Target chain: MDFTNATIIKKANVYFDGKVSSRTVVLPSGERKTLGFMMPGEYVFGTDAPELMELLAGQAEVRLKEEDPPKTYREGDTFSVPGKSSYSIRAITCLDYCCSYL
Binder at the start, heavy then light: VH: QVQLVQSGAEVKKPGSSVKVSCKASGGNLDDFPIGWVRQAPGQGLEWVGSVDAFLDTANYARKFQGRVTITADKSSNIAYMELTSLRFEDTAVYYCARIVGYASPSGDRESSSYMDVWGQGTTVTVSS VL: QSALTQPPSASGSPGQSVTISCTGTYNVDISDKPVSWYQQHAGKVPKLMIFEDSKRRSGVPDRFSGSKSGNTASLTVSGLQAEDEADYYCSSSVGSLTYFVFGGGTKLTVL

Here is the predicted structure of the unmutated complex.
Amino acid sequence: MDFTNATIIKKANVYFDGKVSSRTVVLPSGERKTLGFMMPGEYVFGTDAPELMELLAGQAEVRLKEEDPPKTYREGDTFSVPGKSSYSIRAITCLDYCCSYL
Amino acid sequence: QVQLVQSGAEVKKPGSSVKVSCKASGGNLDDFPIGWVRQAPGQGLEWVGSVDAFLDTANYARKFQGRVTITADKSSNIAYMELTSLRFEDTAVYYCARIVGYASPSGDRESSSYMDVWGQGTTVTVSS
Amino acid sequence: QSALTQPPSASGSPGQSVTISCTGTYNVDISDKPVSWYQQHAGKVPKLMIFEDSKRRSGVPDRFSGSKSGNTASLTVSGLQAEDEADYYCSSSVGSLTYFVFGGGTKLTVL
């Protein structure tokens, strides 16, 4: 669950006029992740590489395709997003999350 | 699905004011900003301004600063645009639209936005 | 004056391709800012077609494509059909994600 001996990139990634922010961490293996926070709201994120999203706190509704019914995720849940794609997420509460780039 | 339904057409005299409403259904104004765009007869689309009910902020195009007020009532799920000191050249169709934010996959890239759901438009005619 | 410059008109015959340009003006540089494209048929509301320079909105035919090179974005409509006759507007956000500018619009005529 926790990362040890990680490099933390000091400059935050800030999106949507401050409603979403994250920080990049690099593990000893060289693997990159982002630790982020979302205020309540709806957001769309694009992907290059496939991603694994892990909700650390809060509750969200996620659609991988615009036409899909939303699926609800909460603390401890994960969902995968294909590369070269996008997803929409409605933060029902503030979200605390970890994104892994596969 | 989010829908935006606007108030009906209005005929106003020069110097008066108009207040157009935009009711959201299938979504909450807490979750997305509302933009306002107008189109005079035979003309292009023109930005008026927006409101973000969650941040309680608004912005206005310079041309309208001092004459326009854009608000949102989260409890009724209705956004409003009020334009004062009306002139003949304010005759236009006024649209509201949902603003969607998009974050690109790169870490340093700016977020972007676009308007994906539009209201049906409200015709405002300014005549003597 | 529009913040983004578009040609006022464009035309093509059925089956041909037409490209509509959108260039940032002195006060608006779109080289690193994503551009969206909207279609508006006469008397109808605008419809989002392309966002993020090149991504198609769900349900938009693949004969509509977007690209950007430097300070100029382009909308290409291939295999022109009569129904493509409409006004097309480019747009981008400026300074804030909730503040937009538009091009002056391009009337596309299908001959």

The target was a bacterial pyrimidine/purine nucleoside phosphorylase, or possibly one domain of it. The binder was an antibody Fv, a heavy and a light variable domain. Residues were numbered straight along each chain as shown, not by an antibody scheme.

The site centered on a target strand running through Glu42, Val44, Phe45 and Gly46, with Tyr15, Phe16 and Lys19 beside it. It mixed greasy and aromatic surface with charge: Lys19 and Arg90 were positive, while Asp17, Glu42, Asp48 and Glu66 were negative.

In the starting design, the heavy chain did most of the work. In CDR-H3, Gly101 and Ala103 formed backbone hydrogen bonds with the strand, Tyr102 lay against Val44, Phe45 and Gly46, and Arg98 formed a salt bridge with Glu42. Heavy Asp31 and Asp52 formed salt bridges with Arg90 and Lys19. Heavy Phe54 covered Met39 and Pro40. The light chain sat at the edge, where Arg57 paired with Glu66 and Leu97 touched Phe16 and Asp17.

No change in binding was measured; each one, like each structure, was a computed prediction. Every step below altered the incumbent, the best design so far, and was compared with it.

## Step 1: heavy Tyr102Met

This mutation replaced the CDR-H3 tyrosine that covered Val44, Phe45 and Gly46 of the target. The way I see it, Tyr102Met was a predicted loss for binding, so the starting design remained the incumbent. Met102 still touched Val44 and Phe45 but no longer Gly46, and neighboring heavy Pro105 moved off Gly46, Thr47 and Asp48 toward Phe45. A likely reason is that methionine lacks the broad, flat ring that tyrosine laid on the strand.

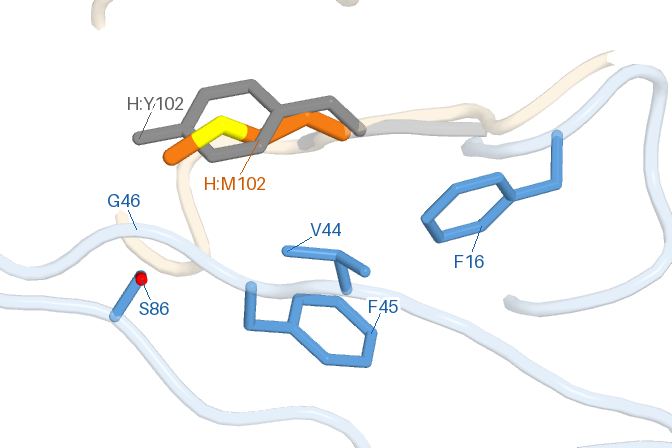
Close-up of heavy Tyr102Met, with the old side chain gray, the new one orange and target residues Phe16, Val44, Phe45, Gly46 and Ser86 blue. Each close-up shows one of several predicted models, with close polar atoms joined by dashes; the text follows the consensus of the predictions, so the two can differ.

## Step 2: light Lys33Ala

Light Lys33, in CDR-L1, had no steady contact with the target. The mutation cut its long charged side chain to a methyl group. Upon Lys33Ala, the complex with the target was predicted to form as readily as before, and the incumbent stayed. Ala33 made no steady contact either, which probably explains the result: there was nothing at the interface to lose.

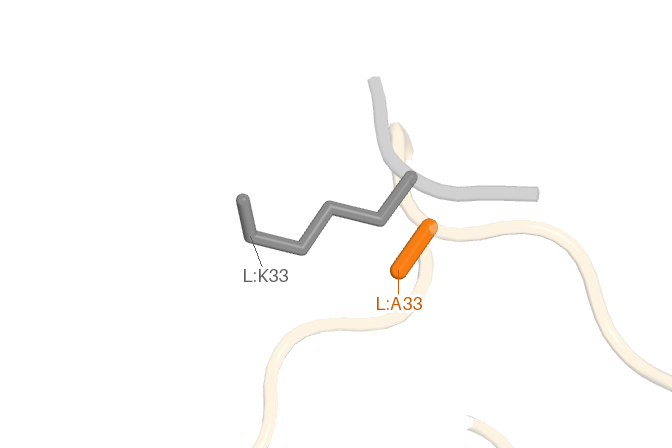
Close-up of light Lys33Ala, with no target residue near enough to be drawn.

## Step 3: heavy Tyr114Phe

Heavy Tyr114, late in CDR-H3, made only a slight contact with target Val44. Phenylalanine kept the ring and removed the hydroxyl. Predicted binding affinity following Tyr114Phe turned out essentially unchanged, and the incumbent was kept. Phe114 had no steady target contact, and light Ser58 lost its contact with Glu66. The hydroxyl probably contributed little here.

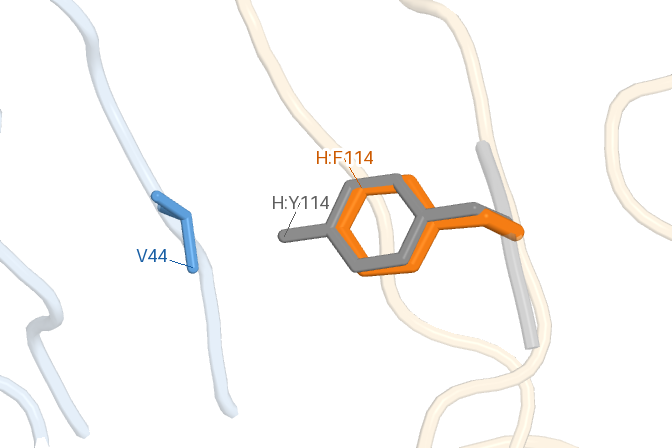
Close-up of heavy Tyr114Phe beside target Val44.

## Step 4: light Ser58His

Light Ser58, in CDR-L2, rested against target Glu66 at the edge of the site. Histidine put a larger ring there. The way I see it, Ser58His was a non-event for binding, as far as the prediction goes, and the incumbent held. His58 made only slight contact with Glu66 and Glu67. Heavy Asp116 no longer sat close to Glu66, a pairing of like charges, yet even that brought no predicted gain. This edge contact probably carried little weight.

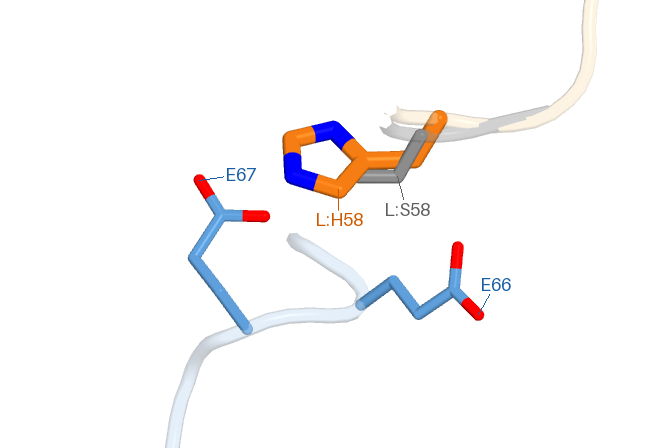
Close-up of light Ser58His with target residues Glu66 and Glu67.

## Step 5: light Ser58Gly

The same serine, still touching target Glu66 in the incumbent, was now replaced by glycine, which has no side chain beyond hydrogen. Upon Ser58Gly, the complex was expected to form about as readily, and the incumbent did not change. Gly58 kept a faint contact with Glu66. Removing the side chain mattered as little as enlarging it had, which suggests that position 58 is tolerant.

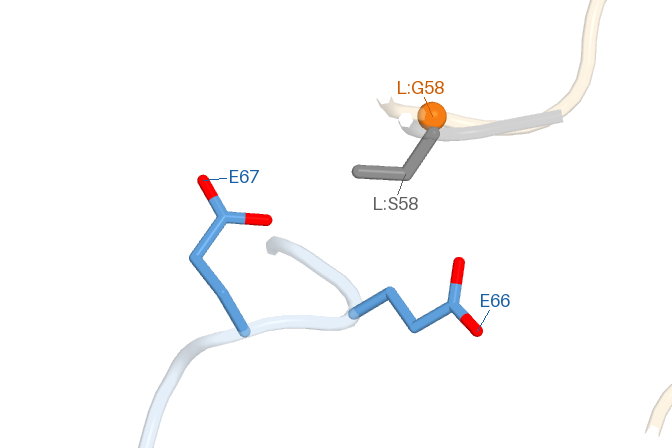
Close-up of light Ser58Gly with target residues Glu66 and Glu67.

## Step 6: heavy Tyr114Val

Back at heavy Tyr114, with its slight contact to target Val44, valine removed the whole ring rather than just the hydroxyl. Predicted binding affinity following Tyr114Val turned out lower, and the incumbent stayed in place. The modelled complex was too uncertain for its new contacts to be read. Since phenylalanine had been tolerated, the likelier need at 114 is an aromatic ring, perhaps to support the loop more than to touch the target.

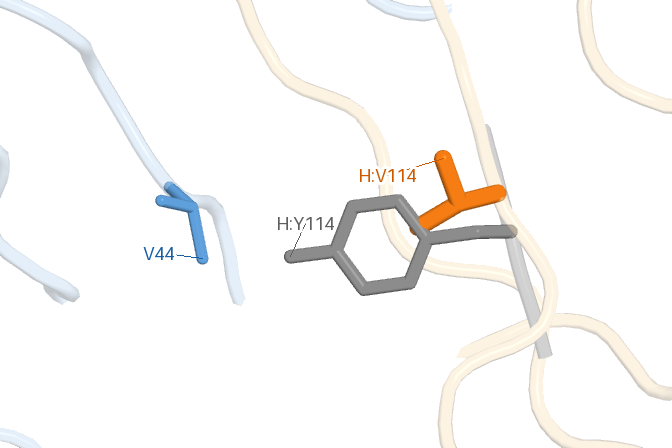
Close-up of heavy Tyr114Val beside target Val44.

## Step 7: heavy Asp52Glu, Tyr102Val, Pro105Ser and Tyr114Thr

Four heavy-chain mutations came together. Asp52 held a salt bridge with target Lys19, Tyr102 covered Val44, Phe45 and Gly46, Pro105 touched Gly46, Thr47 and Asp48, and Tyr114 grazed Val44. The way I see it, the set was a loss for binding, again by prediction, and the incumbent survived. The binder shifted on the target. Glu52 kept the salt bridge, and Ser105 gained hydrogen bonds, including ones to Gly46 and Glu51. Val102, however, reached only Val44, and heavy Leu55 lost Lys19. Lost hydrophobic cover may have outweighed the new polar contacts, but the four effects cannot be separated.

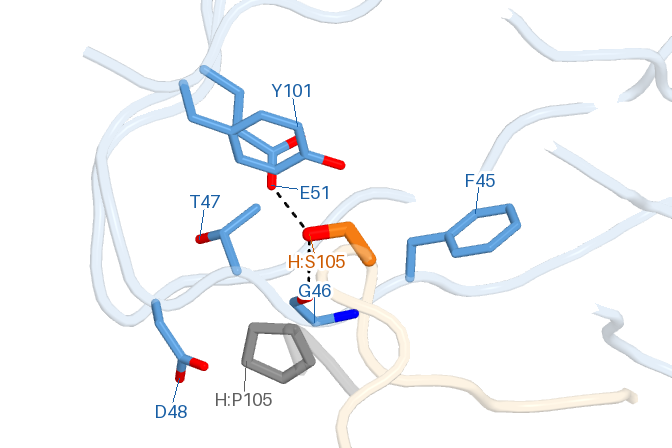
Close-up of heavy Pro105Ser with target residues Phe45, Gly46, Thr47, Asp48, Glu51 and Tyr101.

## Step 8: heavy Ser104Asn

Heavy Ser104, near the tip of CDR-H3, had no steady target contact. Asparagine offered a longer side chain with an amide. Upon Ser104Asn, the complex was predicted to form more readily, and this design became the incumbent. Asn104 lay against Gly46 and Thr47 and formed a hydrogen bond with Asp48. Pro105 moved onto Tyr15 and Phe45, while heavy Ser106 took up contact with Asp48. The longer polar side chain probably helped by reaching an acidic residue that serine had left alone.

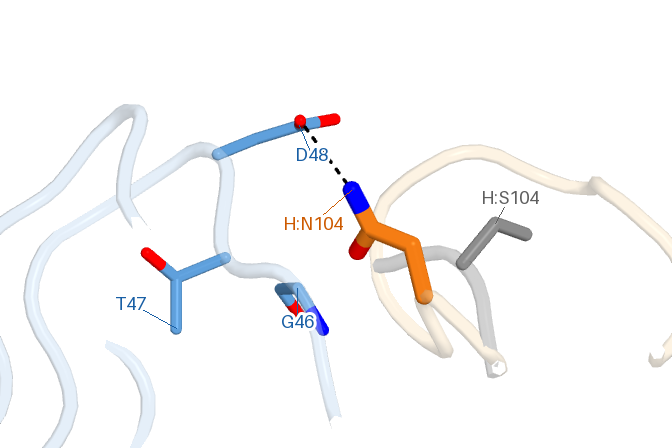
Close-up of heavy Ser104Asn with target residues Gly46, Thr47 and Asp48.

## Step 9: heavy Gly101Leu

Heavy Gly101 met the target only through its backbone, hydrogen-bonded to that of Val44. Leucine added a greasy side chain. Predicted binding affinity following Gly101Leu turned out much higher, and the mutation was carried forward in a new incumbent. Leu101 kept the backbone hydrogen bond and also covered Phe16 and Tyr43, although light Leu97 lost its contact with Asp17. The gain probably came from burying a hydrophobic side chain against two aromatic residues.

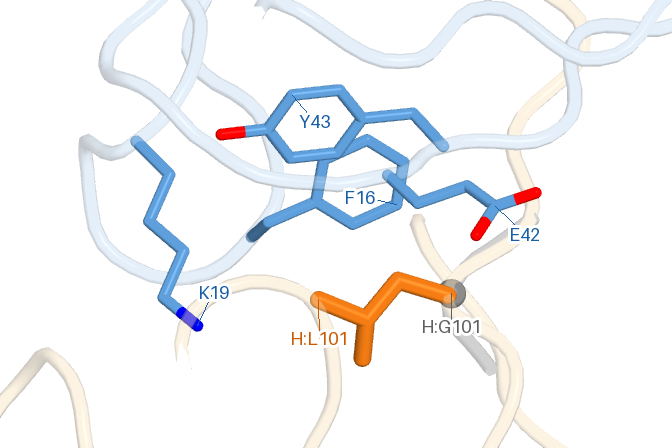
Close-up of heavy Gly101Leu with target residues Phe16, Lys19, Glu42 and Tyr43.

## Step 10: heavy Arg109Tyr

Heavy Arg109, in CDR-H3, made slight contacts with target Tyr15 and Asp48. Tyrosine swapped its positive charge for a ring. The way I see it, Arg109Tyr was a non-event for binding in the model, and the incumbent stayed. Tyr109 had no steady target contact, and heavy Ser106 lost a hydrogen bond to Glu51. Arg109 had probably been too loosely engaged for its charge to count.

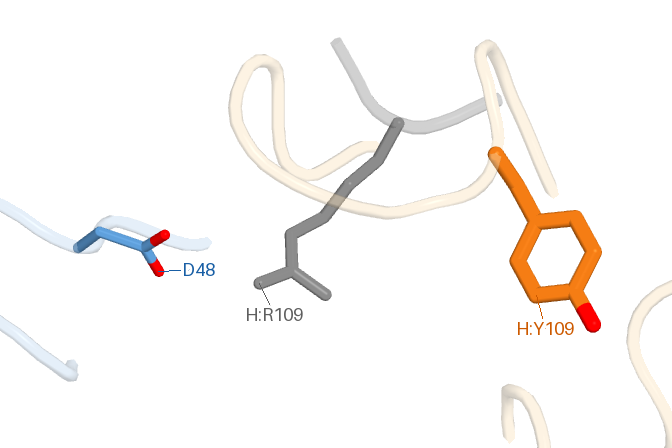
Close-up of heavy Arg109Tyr beside target Asp48.

## Step 11: heavy Gly107Thr with light Asp32Asn, Leu97Val and Phe100Leu

Of these four residues, light Leu97 had the firmest contact, against target Phe16. Heavy Gly107 grazed Asp48, while light Asp32 and Phe100 had no steady contact. Upon this group of mutations, the complex was predicted to form more readily, and all four entered the new incumbent. Val97 touched Phe16 and Asp17, with a hydrogen bond from its backbone to Asp17, and light Ser96 gained one to Asp17 too. Thr107 still only grazed Asp48. Heavy Arg98, however, lost its salt bridge with Glu42. The firmer light-chain hold on Asp17 may explain the gain, but no single mutation can be credited.

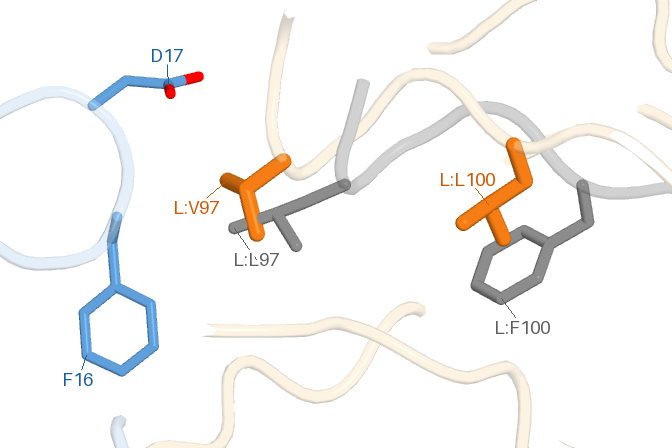
Close-up of light Leu97Val and Phe100Leu with target residues Phe16 and Asp17.

## Step 12: heavy Phe54Gln, Leu101Trp, Pro105Met and Thr107His

In the incumbent, Phe54 covered target Met39 and Pro40, Leu101 covered Phe16 and Tyr43, Pro105 lay on Tyr15 and Phe45, and Thr107 grazed Asp48. Predicted binding affinity following these four mutations turned out lower, so none was kept. Yet contacts mostly grew: Trp101 added Lys19, Met105 added Tyr97 and Tyr101, and His107 formed a hydrogen bond with Asp48. Only Gln54 lost ground, giving up Met39. The contacts do not explain the drop, and the mutations cannot be judged singly.

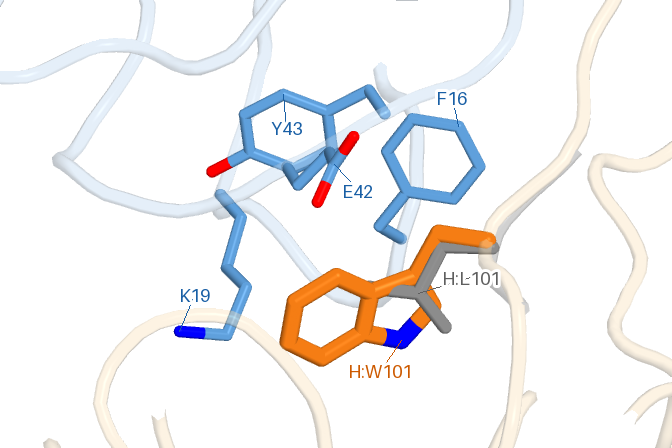
Close-up of heavy Leu101Trp with target residues Phe16, Lys19, Glu42 and Tyr43.

## Step 13: heavy Pro105Tyr

This mutation tested heavy Pro105 alone, where it lay against target Tyr15 and Phe45. The way I see it, Pro105Tyr was a predicted loss for binding, and the incumbent stood. Tyr105 kept both contacts, added Tyr101 and formed a hydrogen bond with Tyr97. More contacts did not mean better predicted binding. Losing proline's rigidity in the loop is one possible reason, though the contacts themselves don't show it.

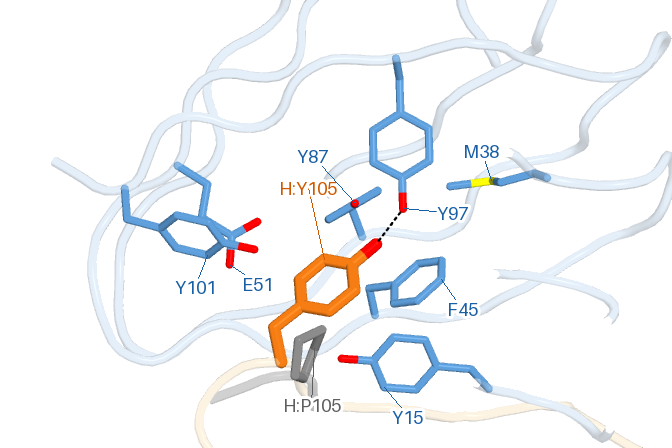
Close-up of heavy Pro105Tyr with target residues Tyr15, Met38, Phe45, Glu51, Tyr87, Tyr97 and Tyr101.

## Step 14: heavy Asp30Ser and Thr107Ser with light Val28Asn and Ser93Asn

Only heavy Thr107 came near the target, grazing Asp48; the other three residues had no steady contact. Upon these four mutations, the complex was expected to form about as readily, and the incumbent was retained. None of the new residues made a steady contact. The likely reason is simply that all four positions lay at or beyond the margin of the interface.

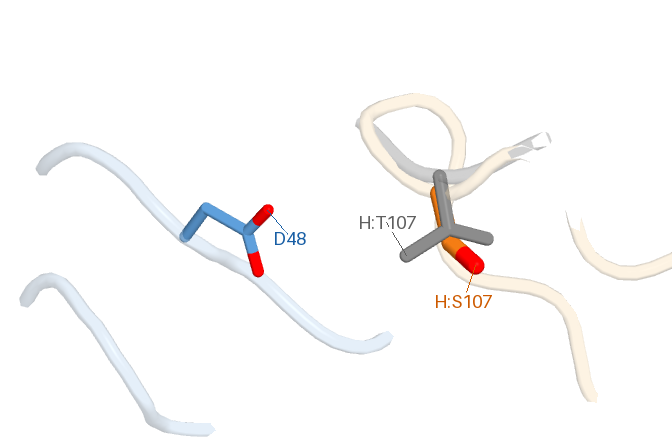
Close-up of heavy Thr107Ser beside target Asp48.

## Step 15: heavy Asp52Asn, Tyr102Ser, Asn104Ser and Ser106Asn

All four residues were engaged. Asp52 held its salt bridge with target Lys19, Tyr102 covered Val44 and Gly46, Asn104 touched Gly46 and hydrogen-bonded to Asp48, and Ser106 lay against Asp48. Predicted binding affinity following the set turned out far lower, and the incumbent was untouched. Each new residue made only slight contacts, and the salt bridge was gone. Losing charge, ring and reach together probably did the damage, in shares that cannot be assigned.

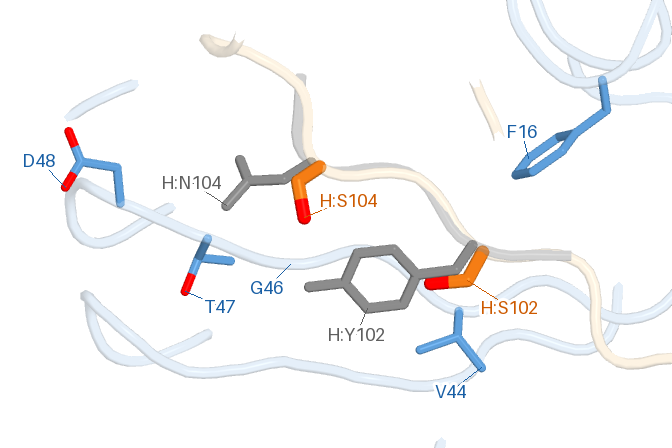
Close-up of heavy Tyr102Ser and Asn104Ser with target residues Phe16, Val44, Gly46, Thr47 and Asp48.

## Step 16: heavy Leu101Val

Heavy Leu101 covered target Phe16 and Tyr43 and kept its backbone hydrogen bond with Val44. Valine was also greasy, but shorter. The way I see it, Leu101Val was a heavy loss for binding, by prediction, and the incumbent remained. Val101 kept Phe16 and the backbone bond but lost Tyr43. Elsewhere, heavy Asp52 lost its salt bridge with Lys19, and Asp31 left Arg90 for Arg63. Valine was probably too short to fill the space leucine had filled.

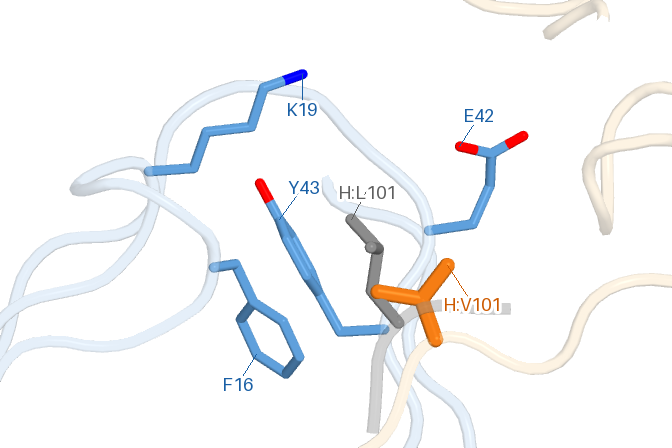
Close-up of heavy Leu101Val with target residues Phe16, Lys19, Glu42 and Tyr43.

## The final design

The overall best was the incumbent from step 11, which carried heavy Ser104Asn, Gly101Leu and Gly107Thr and light Asp32Asn, Leu97Val and Phe100Leu. It was predicted to bind far better than the starting design.

Final binder, heavy then light: VH: QVQLVQSGAEVKKPGSSVKVSCKASGGNLDDFPIGWVRQAPGQGLEWVGSVDAFLDTANYARKFQGRVTITADKSSNIAYMELTSLRFEDTAVYYCARIVLYANPSTDRESSSYMDVWGQGTTVTVSS VL: QSALTQPPSASGSPGQSVTISCTGTYNVDISNKPVSWYQQHAGKVPKLMIFEDSKRRSGVPDRFSGSKSGNTASLTVSGLQAEDEADYYCSSSVGSVTYLVFGGGTKLTVL

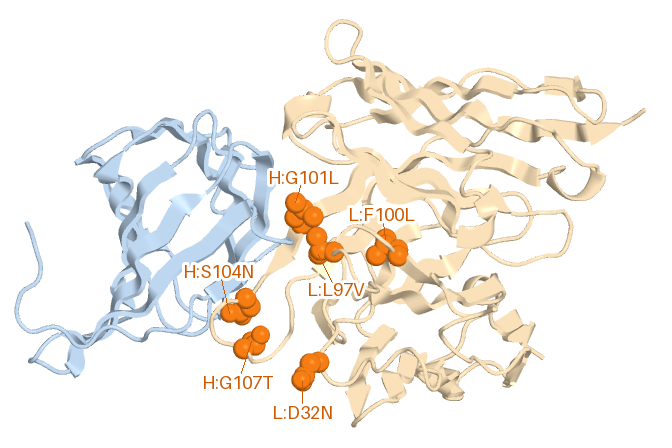
The whole final complex, with the target pale blue, the binder pale orange and the side chains that differ from the start shown as orange spheres.

## What this target wants from a binder

The predictions favor a CDR-H3 that pairs with the target strand through its backbone and covers the surface around it. Heavy 101 carried the clearest lesson: leucine, against Phe16 and Tyr43, far outdid both glycine and valine. Tryptophan was tried only in a losing group, so its own effect is unknown.

At heavy 102, tyrosine is favored over Val44 and Gly46. Methionine lost on its own, and valine and serine sat in losing groups. At heavy 104, asparagine is favored for its reach to Asp48. At heavy 105, proline is the safest choice: tyrosine lost alone despite extra contacts, and serine and methionine came in losing groups. At heavy 114, an aromatic ring seems to matter, but its hydroxyl does not.

Around this core, acidic side chains suit Lys19 and Arg90, as heavy Asp52 and Asp31 showed in the final model. The case for Asp52 is suggestive only, because its replacements always came in groups. Heavy Phe54 over Met39 and Pro40 also looks worth keeping, with the same doubt. On the light chain, the contacts of Ser96 and Val97 with Asp17 accompanied a gain that cannot be pinned on them.

Light 33 and 58 and heavy 109 tolerated change, so they offer freedom more than affinity. What the predictions warn against is shortening the side chain at heavy 101, stripping the ring from 102 or 114, and trusting a higher count of contacts as proof of a better binder.